# Substitutions in a nanobody designed against nitrogen regulatory protein P-II

The target is nitrogen regulatory protein P-II from the Terrabacteria group: MKEVMCIIRLNKVNKTKEALAEAGFPSITCRKVLGRGKKSIDKAYAEAYVEAGEIPPSSYGENLSERGRLIPKRFITLVVKDDEVKTVVDAVISVNSTGTPGDGKIFILPVDEVYRVRDGQSGESAI

The starting nanobody, numbered sequentially rather than by an antibody scheme, is: QVQLVESGGGLVQAGDSLRLSCAASGRTRSTFALGWFRQALGKEREFVAVINKFTDDTYYTDSVKGRFTISRDNAKNTVYLQMNSLKPEDTAVYYCARGGVFIPGRVTRPEEYDYWGQGTQVTVSS

Predicted complex (target, then binder):
Amino acid sequence: MKEVMCIIRLNKVNKTKEALAEAGFPSITCRKVLGRGKKSIDKAYAEAYVEAGEIPPSSYGENLSERGRLIPKRFITLVVKDDEVKTVVDAVISVNSTGTPGDGKIFILPVDEVYRVRDGQSGESAI
Amino acid sequence: QVQLVESGGGLVQAGDSLRLSCAASGRTRSTFALGWFRQALGKEREFVAVINKFTDDTYYTDSVKGRFTISRDNAKNTVYLQMNSLKPEDTAVYYCARGGVFIPGRVTRPEEYDYWGQGTQVTVSS
């Protein structure tokens, strides 16, 4: 089993979820992270939160400089079988690639064991 | 199993238009690039156009830019190639194909596609 960890743009999250669901992977974990970008930080920061339907943190503008441009991104993770990794990677790339900086990254990590909390199922059946 | 069926080919004169259709039946689990290729007599299969299944971004080989338009109808699971201002050099068997990845601005090769139609003949007379 492998964990597929993706850092992607906020405006691509919904289509990424749709692509993964159609490919047979409807269960994903999504969380907020900050990533470096080249846009004006105040505008890009606000746009990223508005597009995601969230309220920007009140202090975000005070902690950011033009040199330290940190822009909200989404961290999406899912656990899949070894032979499913390519399908997931291809889906994420196809939706998120624009050919420009900030398209994101995909990390593949080994997973030793998975347990489903609801019923205690383990292994690939718990995914 | 996935079946891709092209239709809409035929004999036309230079300057005419044709619309090719490619209907898919069955489930295509890992196909994010929907493409058209063509093969003229005695030549290798060459890339024509591709559309991204989810973003609708497109890319065309240089010789058809501005004349051909790729599109899709998700409800019908069908991909189209509108071919305008046809030239004799467009004469070929046209194949639709579906493959795993789309990358903007990149010509995809036949080896990147998992499913292929049987082809439809397009003949353009001068």

Every structure and outcome here is a computed prediction, and none has been measured.

The first variant, Thr55Val/Val101Gln/Phe102Leu, is a predicted loss against the starting design, which remains the reference. In the binder's CDR2 loop, Thr55 only grazes target Ser94 and Val95, whereas valine rests against target Lys15. In CDR3, Gln101 keeps the contacts with target Asp90 and Ile93 and adds a hydrogen bond to Asp90, while Leu102 preserves a backbone hydrogen bond to target Ser94. These contacts do not explain the loss.

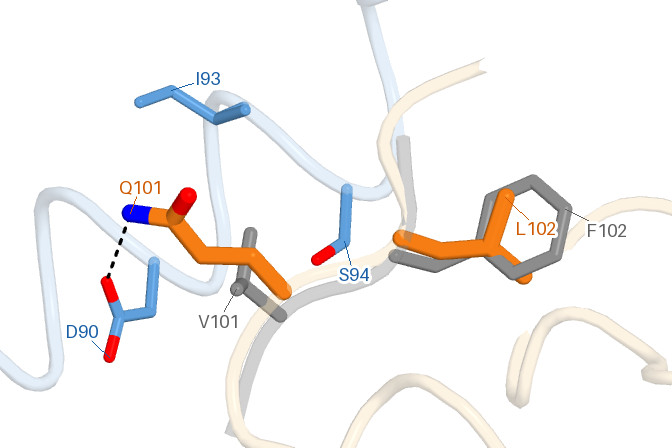
Val101Gln and Phe102Leu beside target Asp90, Ile93 and Ser94, with old side chains gray, new ones orange and target residues blue. Each close-up shows one of several predicted models, with close polar atoms joined by dashes; the text follows the consensus of the predictions, so the two can differ.

Ser30Gly/Phe102Ile/Pro104Val is expected to hurt. In the reference, Ser30 in CDR1 hydrogen-bonds to target Thr87, the Phe102 backbone bonds to target Ser94, and Pro104 in CDR3 lies against target Ser97 and Thr98. The variant cannot be placed reliably, so its contacts are unknown. Gaining a glycine and losing a proline might loosen both loops.

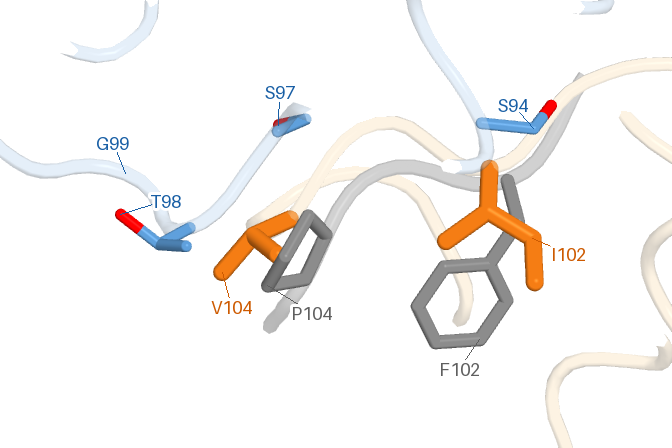
Pro104Val and Phe102Ile near target Ser94, Ser97, Thr98 and Gly99.

With Ser30Gln/Lys53Asn/Phe102Gln, predicted binding is weaker. Lys53 in CDR2 forms a salt bridge with target Glu22, which a shorter, neutral asparagine cannot reproduce. That is a plausible cost, but the binder residues facing target Thr87 and Ser94 change too, and the new complex is too uncertain to inspect.

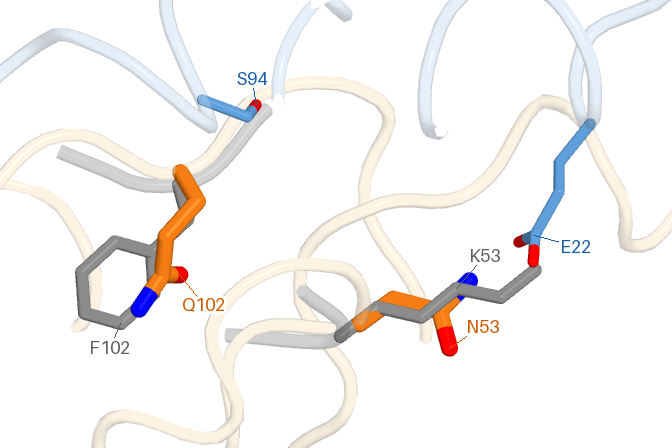
Phe102Gln and Lys53Asn with target Glu22 and Ser94.

Phe102Gln alone leaves predicted binding about the same, and it is not kept. Glutamine retains the backbone hydrogen bond to target Ser94 and settles against that residue. Elsewhere, binder Phe54 gains contact with target Ala91 and Ser94, while binder Lys53 loses its salt bridge. A bond made through the backbone needs no aromatic ring, which may explain the tolerance. The previous loss therefore probably involves position 30 or 53.

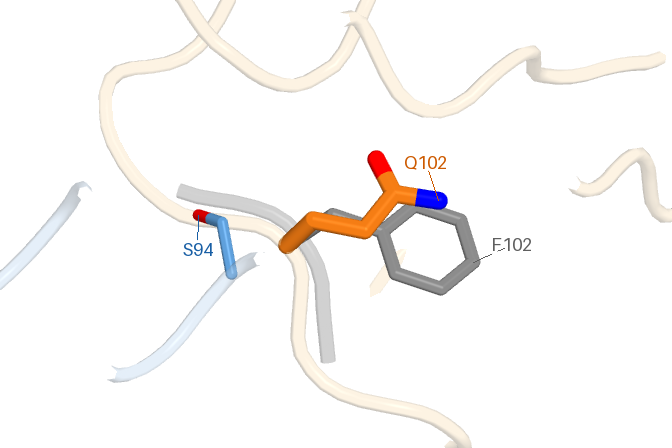
Phe102Gln next to target Ser94.

For Gly100Ile/Ile103Arg, both in CDR3, the predicted effect is roughly neutral, and the reference stands. Ile100 leans on target Asp90, which glycine hardly reached, but Arg103 largely gives up the hydrophobic contact that isoleucine made with target Ile93. Binder Phe32 also trades target Asp90 for Ala19, and binder Phe54 trades target Val95 for Glu18. These gains and losses may cancel.

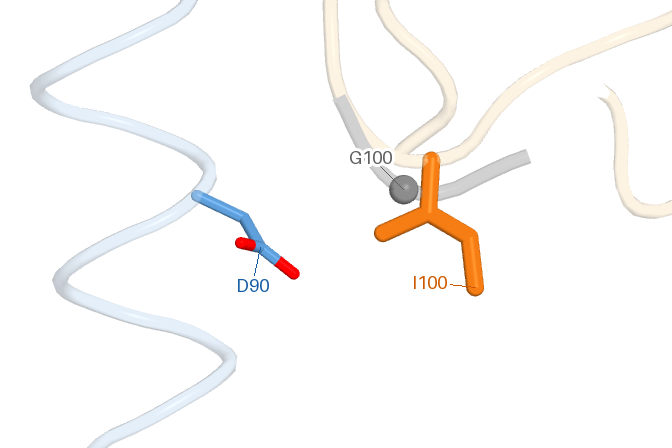
Gly100Ile next to target Asp90.

Phe54Gln/Phe102Pro/Ile103Ala brings a large predicted loss. Phe54 in CDR2 normally covers target Ala19, Glu22 and Val95, and Ile103 meets target Ile93. A polar glutamine and a small alanine would offer these sites less hydrophobic surface, while proline could distort the backbone that bonds to target Ser94. With no trustworthy structure of the variant, all three remain suspects.

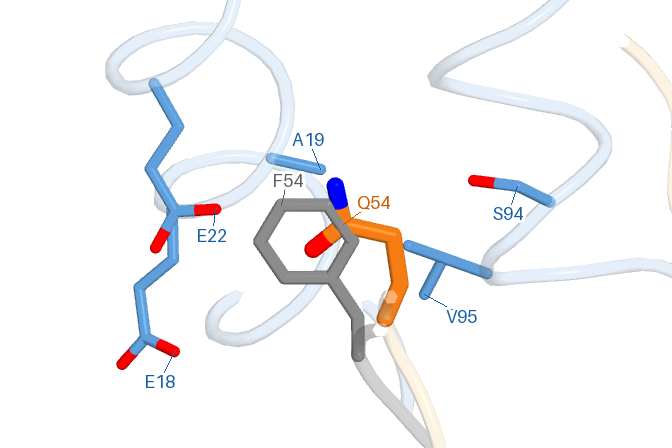
Phe54Gln among target Glu18, Ala19, Glu22, Ser94 and Val95.

Ser30Pro/Phe32Leu/Phe54Gly is predicted to weaken binding greatly. It removes the hydroxyl near target Thr87 and two aromatic rings: Phe32 in CDR1, which lies across target Asp90, Ala91 and Ser94, and Phe54, over target Ala19, Glu22 and Val95. No convincing bound arrangement emerges, perhaps because so much of this helical surface would be left uncovered.

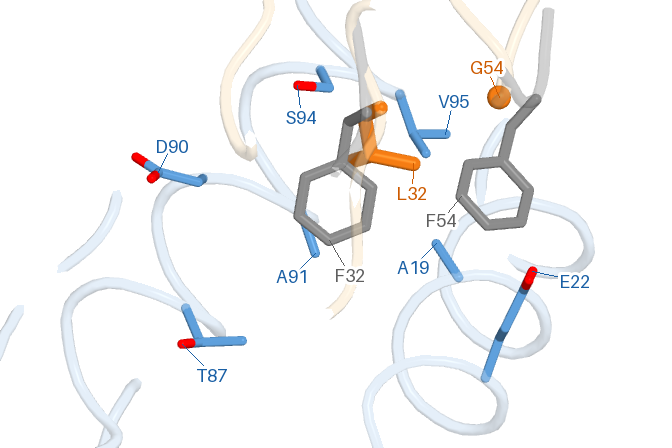
Phe32Leu and Phe54Gly overlaid on the reference pose, near target Ala19, Glu22, Asp90, Ala91, Ser94 and Val95.

Lys53Arg is a predicted gain and becomes the new reference. Both the old and the new CDR2 side chains form a salt bridge with target Glu22. Arginine reaches slightly farther, and its flat guanidinium group can engage both oxygens of a carboxylate, so it may make the same pairing with better geometry.

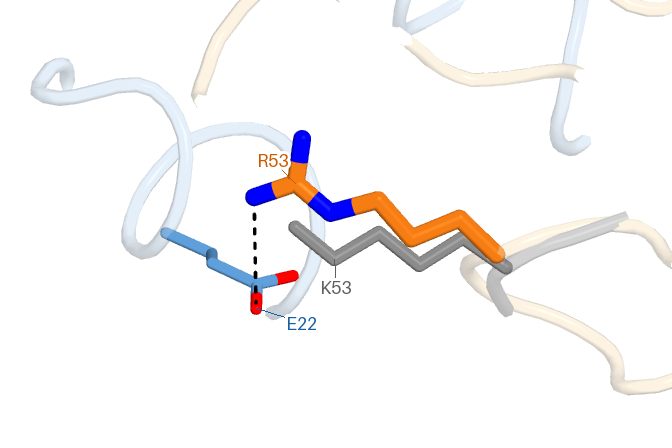
Lys53Arg beside target Glu22.

Ile103Leu/Pro104Val is predicted to strengthen binding, and both CDR3 substitutions join Arg53 in the reference. Leu103 keeps the hydrophobic contact with target Ile93. Val104 still touches target Ser97 and Thr98, extends to Gly99, and adds a backbone hydrogen bond to Ser97. Unlike proline, valine has a backbone NH to donate, which may suit this target loop, although neither substitution is tested alone. Elsewhere, binder Arg29 meets target Glu22, binder Phe54 spreads onto target Lys15 and Glu18, and binder Phe32 leaves target Asp90.

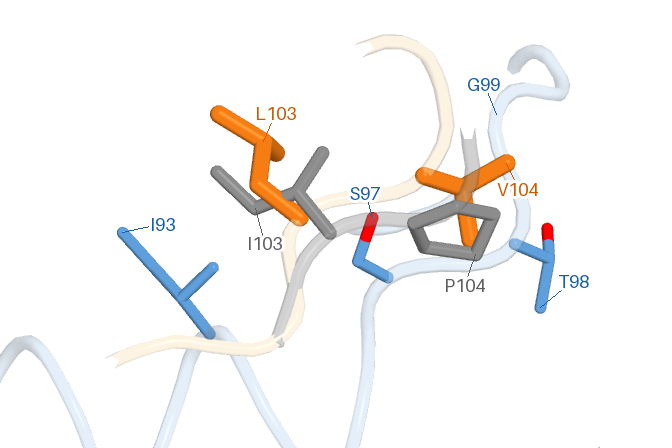
Pro104Val and Ile103Leu along target Ile93, Ser97, Thr98 and Gly99.

The predicted effect of Thr55Phe is strongly negative. In the current reference, this CDR2 threonine sits against target Val95, and with phenylalanine there the nanobody has no dependable placement. The ring may be too bulky for the site, or the threonine hydroxyl may matter.

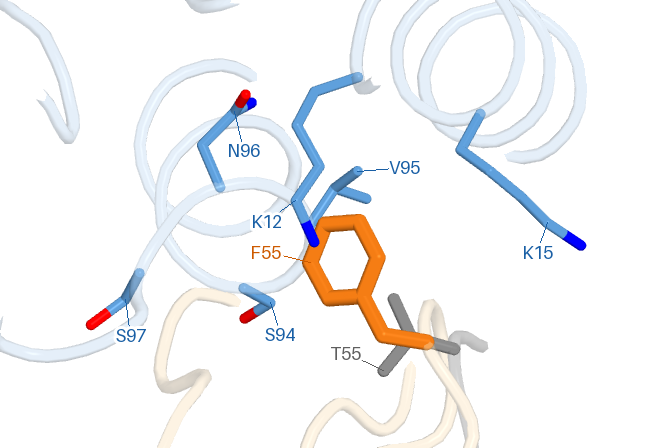
Thr55Phe superimposed on the reference pose, near target Lys12, Lys15, Ser94, Val95, Asn96 and Ser97.

Phe54His/Val101His/Val104Asn is expected to hurt considerably. In the reference, Phe54 spans target Lys15, Glu18, Ala19, Glu22 and Val95, Val101 touches target Asp90 and Ile93, and Val104 follows the target loop from Ser97 to Gly99. All three become more polar, which could make them costlier to bury, but the variant's own contacts cannot be determined.

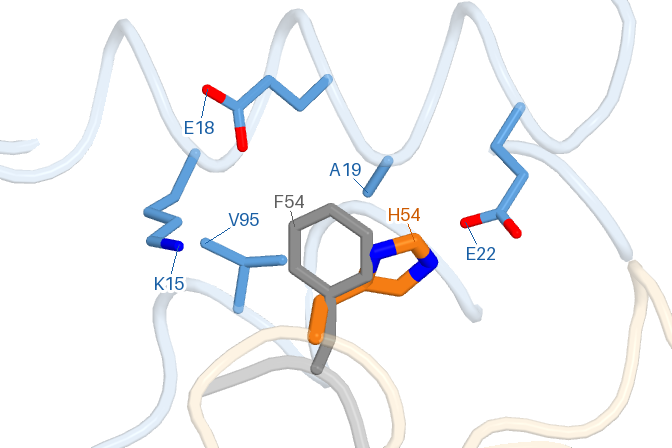
Phe54His among target Lys15, Glu18, Ala19, Glu22 and Val95.

With Phe54Leu/Phe102Trp/Leu103Gly, predicted binding is much weaker. Glycine deletes the side chain that meets target Ile93, leucine shrinks the cover over target Ala19 and Val95, and tryptophan adds bulk beside target Ser94. The modelled complex is unreliable, and the three effects cannot be separated.

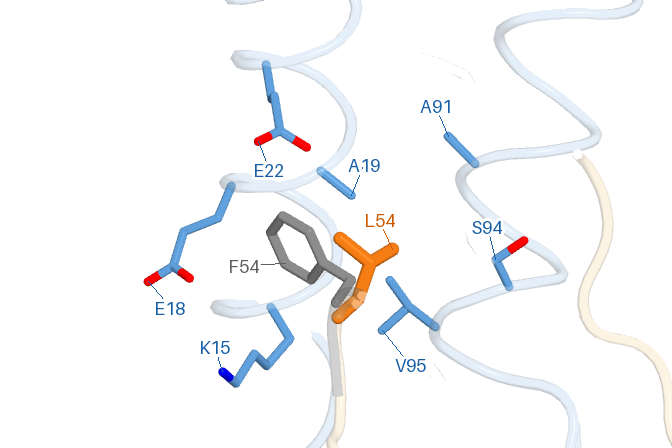
Phe54Leu with target Lys15, Glu18, Ala19, Glu22, Ala91, Ser94 and Val95.

Phe32Tyr/Phe54Met/Glu111Gly has a positive predicted effect, and all three substitutions are carried into the reference. Tyr32 keeps an aromatic ring against target Ala91 and Ser94. Met54 holds on to target Glu18, Ala19 and Val95 but lets go of Lys15 and Glu22; its flexible, nonpolar chain may fit that patch more comfortably. Position 111 in CDR3 makes no lasting target contact before or after. With no new contact to point to, the source of the gain is unclear.

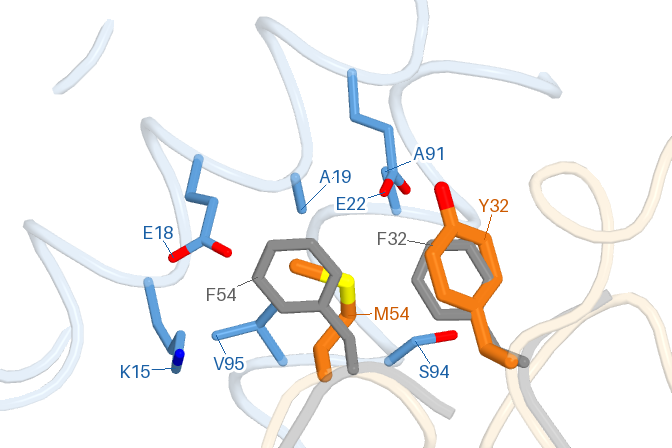
Phe54Met and Phe32Tyr facing target Lys15, Glu18, Ala19, Glu22, Ala91, Ser94 and Val95.

Arg29Trp/Gly100Val gives a large predicted loss. Trp29 in CDR1 touches target Glu22 as arginine did, and Val100 presses on target Asp90 where glycine only brushed it, but the nanobody shifts on the target. Losing a positive charge near that glutamate could be responsible. Bulk at position 100 is a less obvious cause, since isoleucine appeared there in a neutral variant.

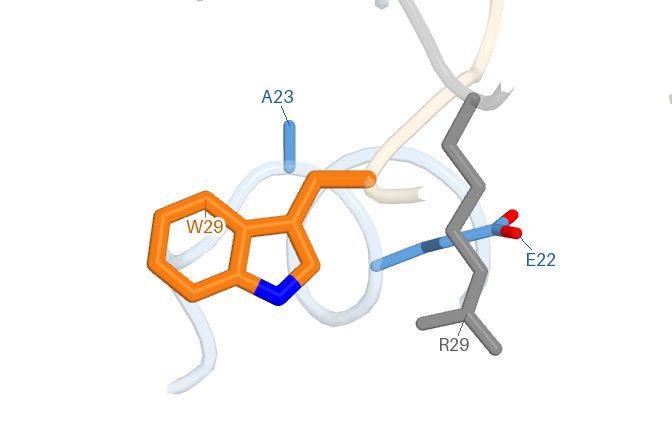
Arg29Trp beside target Glu22 and Ala23.

Arg29Lys/Tyr32Arg/Val104Gln is predicted to weaken binding sharply. Lys29 leaves target Glu22 and only skims Ala23 and Thr87. Arg32 keeps the contacts with target Ala91 and Ser94 and adds Asp90. Gln104, however, loses its hold on the target loop, including the backbone hydrogen bond to Ser97. The lost contacts probably outweigh anything gained by bringing a positive charge to the aspartate.

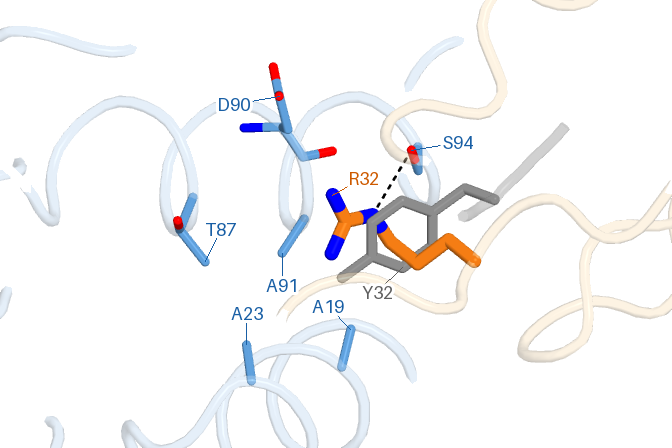
Tyr32Arg among target Ala19, Ala23, Thr87, Asp90, Ala91 and Ser94.

Thr55Val on its own is expected to hurt badly. Threonine rests on target Val95, and although valine has nearly the same shape, no clear binding position survives the swap. Since a hydroxyl simply becomes a methyl, polarity may matter more here than size. That would fit the phenylalanine result and the earlier variant containing Val55, though the contacts reveal no hydrogen bond from Thr55 to the target.

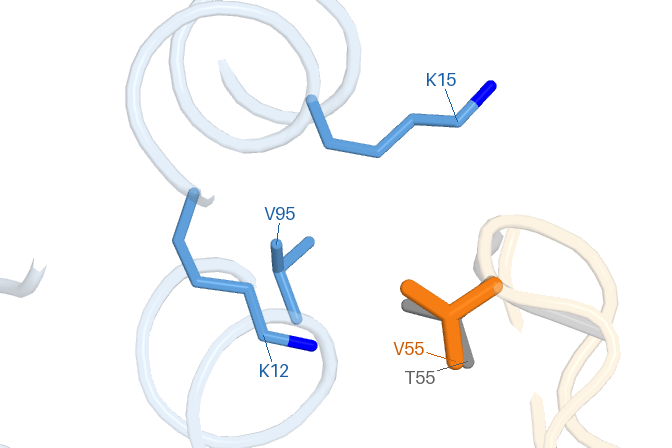
Thr55Val placed on the reference pose, near target Lys12, Lys15 and Val95.

For Asn52Tyr/Phe102Leu, the predicted effect is strongly negative. Both positions hydrogen-bond to target Ser94: Asn52 in CDR2 reaches its backbone, and Phe102 uses its own. The variant's placement is uncertain. Leucine kept the bond at position 102 in an earlier variant, so suspicion falls more on replacing the compact asparagine with a large ring, but that is not tested separately.

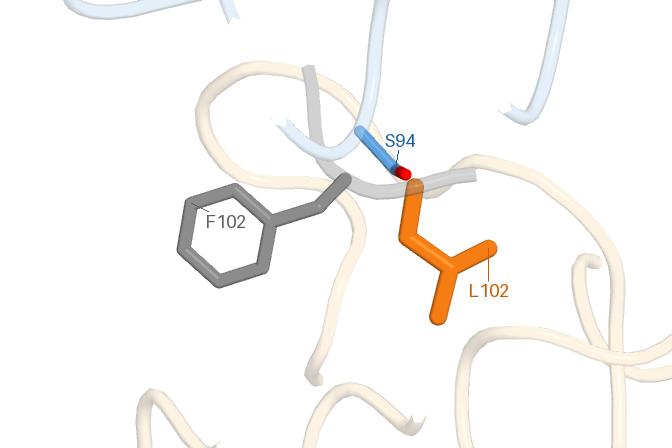
Phe102Leu next to target Ser94.

Tyr32Trp/Arg53Phe/Met54Ile makes predicted binding far weaker. Trp32 extends beyond target Ala91 and Ser94 to Ala19, Ala23 and Asp90, and Ile54 keeps target Ala19 and Val95 while exchanging Glu18 for Lys15. Phe53 loses the salt bridge and finds no stable partner, and binder Arg29 also parts from target Glu22. Broader aromatic contact apparently does not make up for releasing that glutamate.

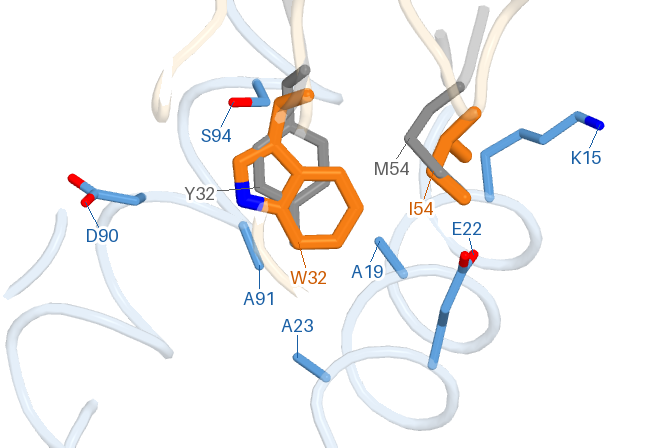
Tyr32Trp and Met54Ile with target Lys15, Ala19, Glu22, Ala23, Asp90, Ala91 and Ser94.

The best design overall carries Phe32Tyr/Lys53Arg/Phe54Met/Ile103Leu/Pro104Val/Glu111Gly. It is a large predicted gain over the start, and its interface is modelled with confidence.

Its sequence is: QVQLVESGGGLVQAGDSLRLSCAASGRTRSTYALGWFRQALGKEREFVAVINRMTDDTYYTDSVKGRFTISRDNAKNTVYLQMNSLKPEDTAVYYCARGGVFLVGRVTRPGEYDYWGQGTQVTVSS

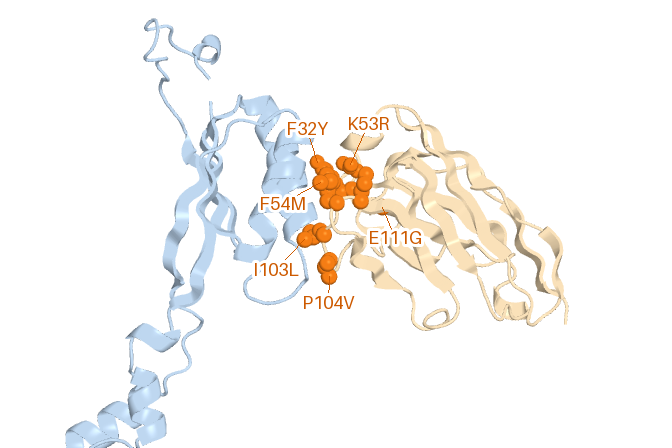
The whole final complex, with the target pale blue, the binder pale orange and side chains that differ from the start as orange spheres.

The predictions favor a binder that pairs a positive charge with target Glu22 and covers the nonpolar parts of the nearby helices. Arginine is preferred over lysine at binder position 53, the only gain traced to a single substitution, and binder Arg29 lies against the same glutamate. The favored cover is an aromatic ring such as tyrosine at 32 over target Ala91 and Ser94, methionine or phenylalanine at 54 over target Ala19 and Val95, and aliphatic side chains at 101 and 103 against target Ile93.

They also favor hydrogen bonds that involve backbone: binder Asn52 and position 102 with target Ser94, and binder Val104 with target Ser97. Position 102 tolerates glutamine in the starting design, whereas position 55 is best left as threonine, since both valine and phenylalanine are large predicted losses on their own. On the less direct evidence of combined substitutions, the changes to avoid are removing the positive charges near target Glu22, putting a bulky ring at 52, making 54 or 104 polar, and cutting 54 or 103 down to a very small residue.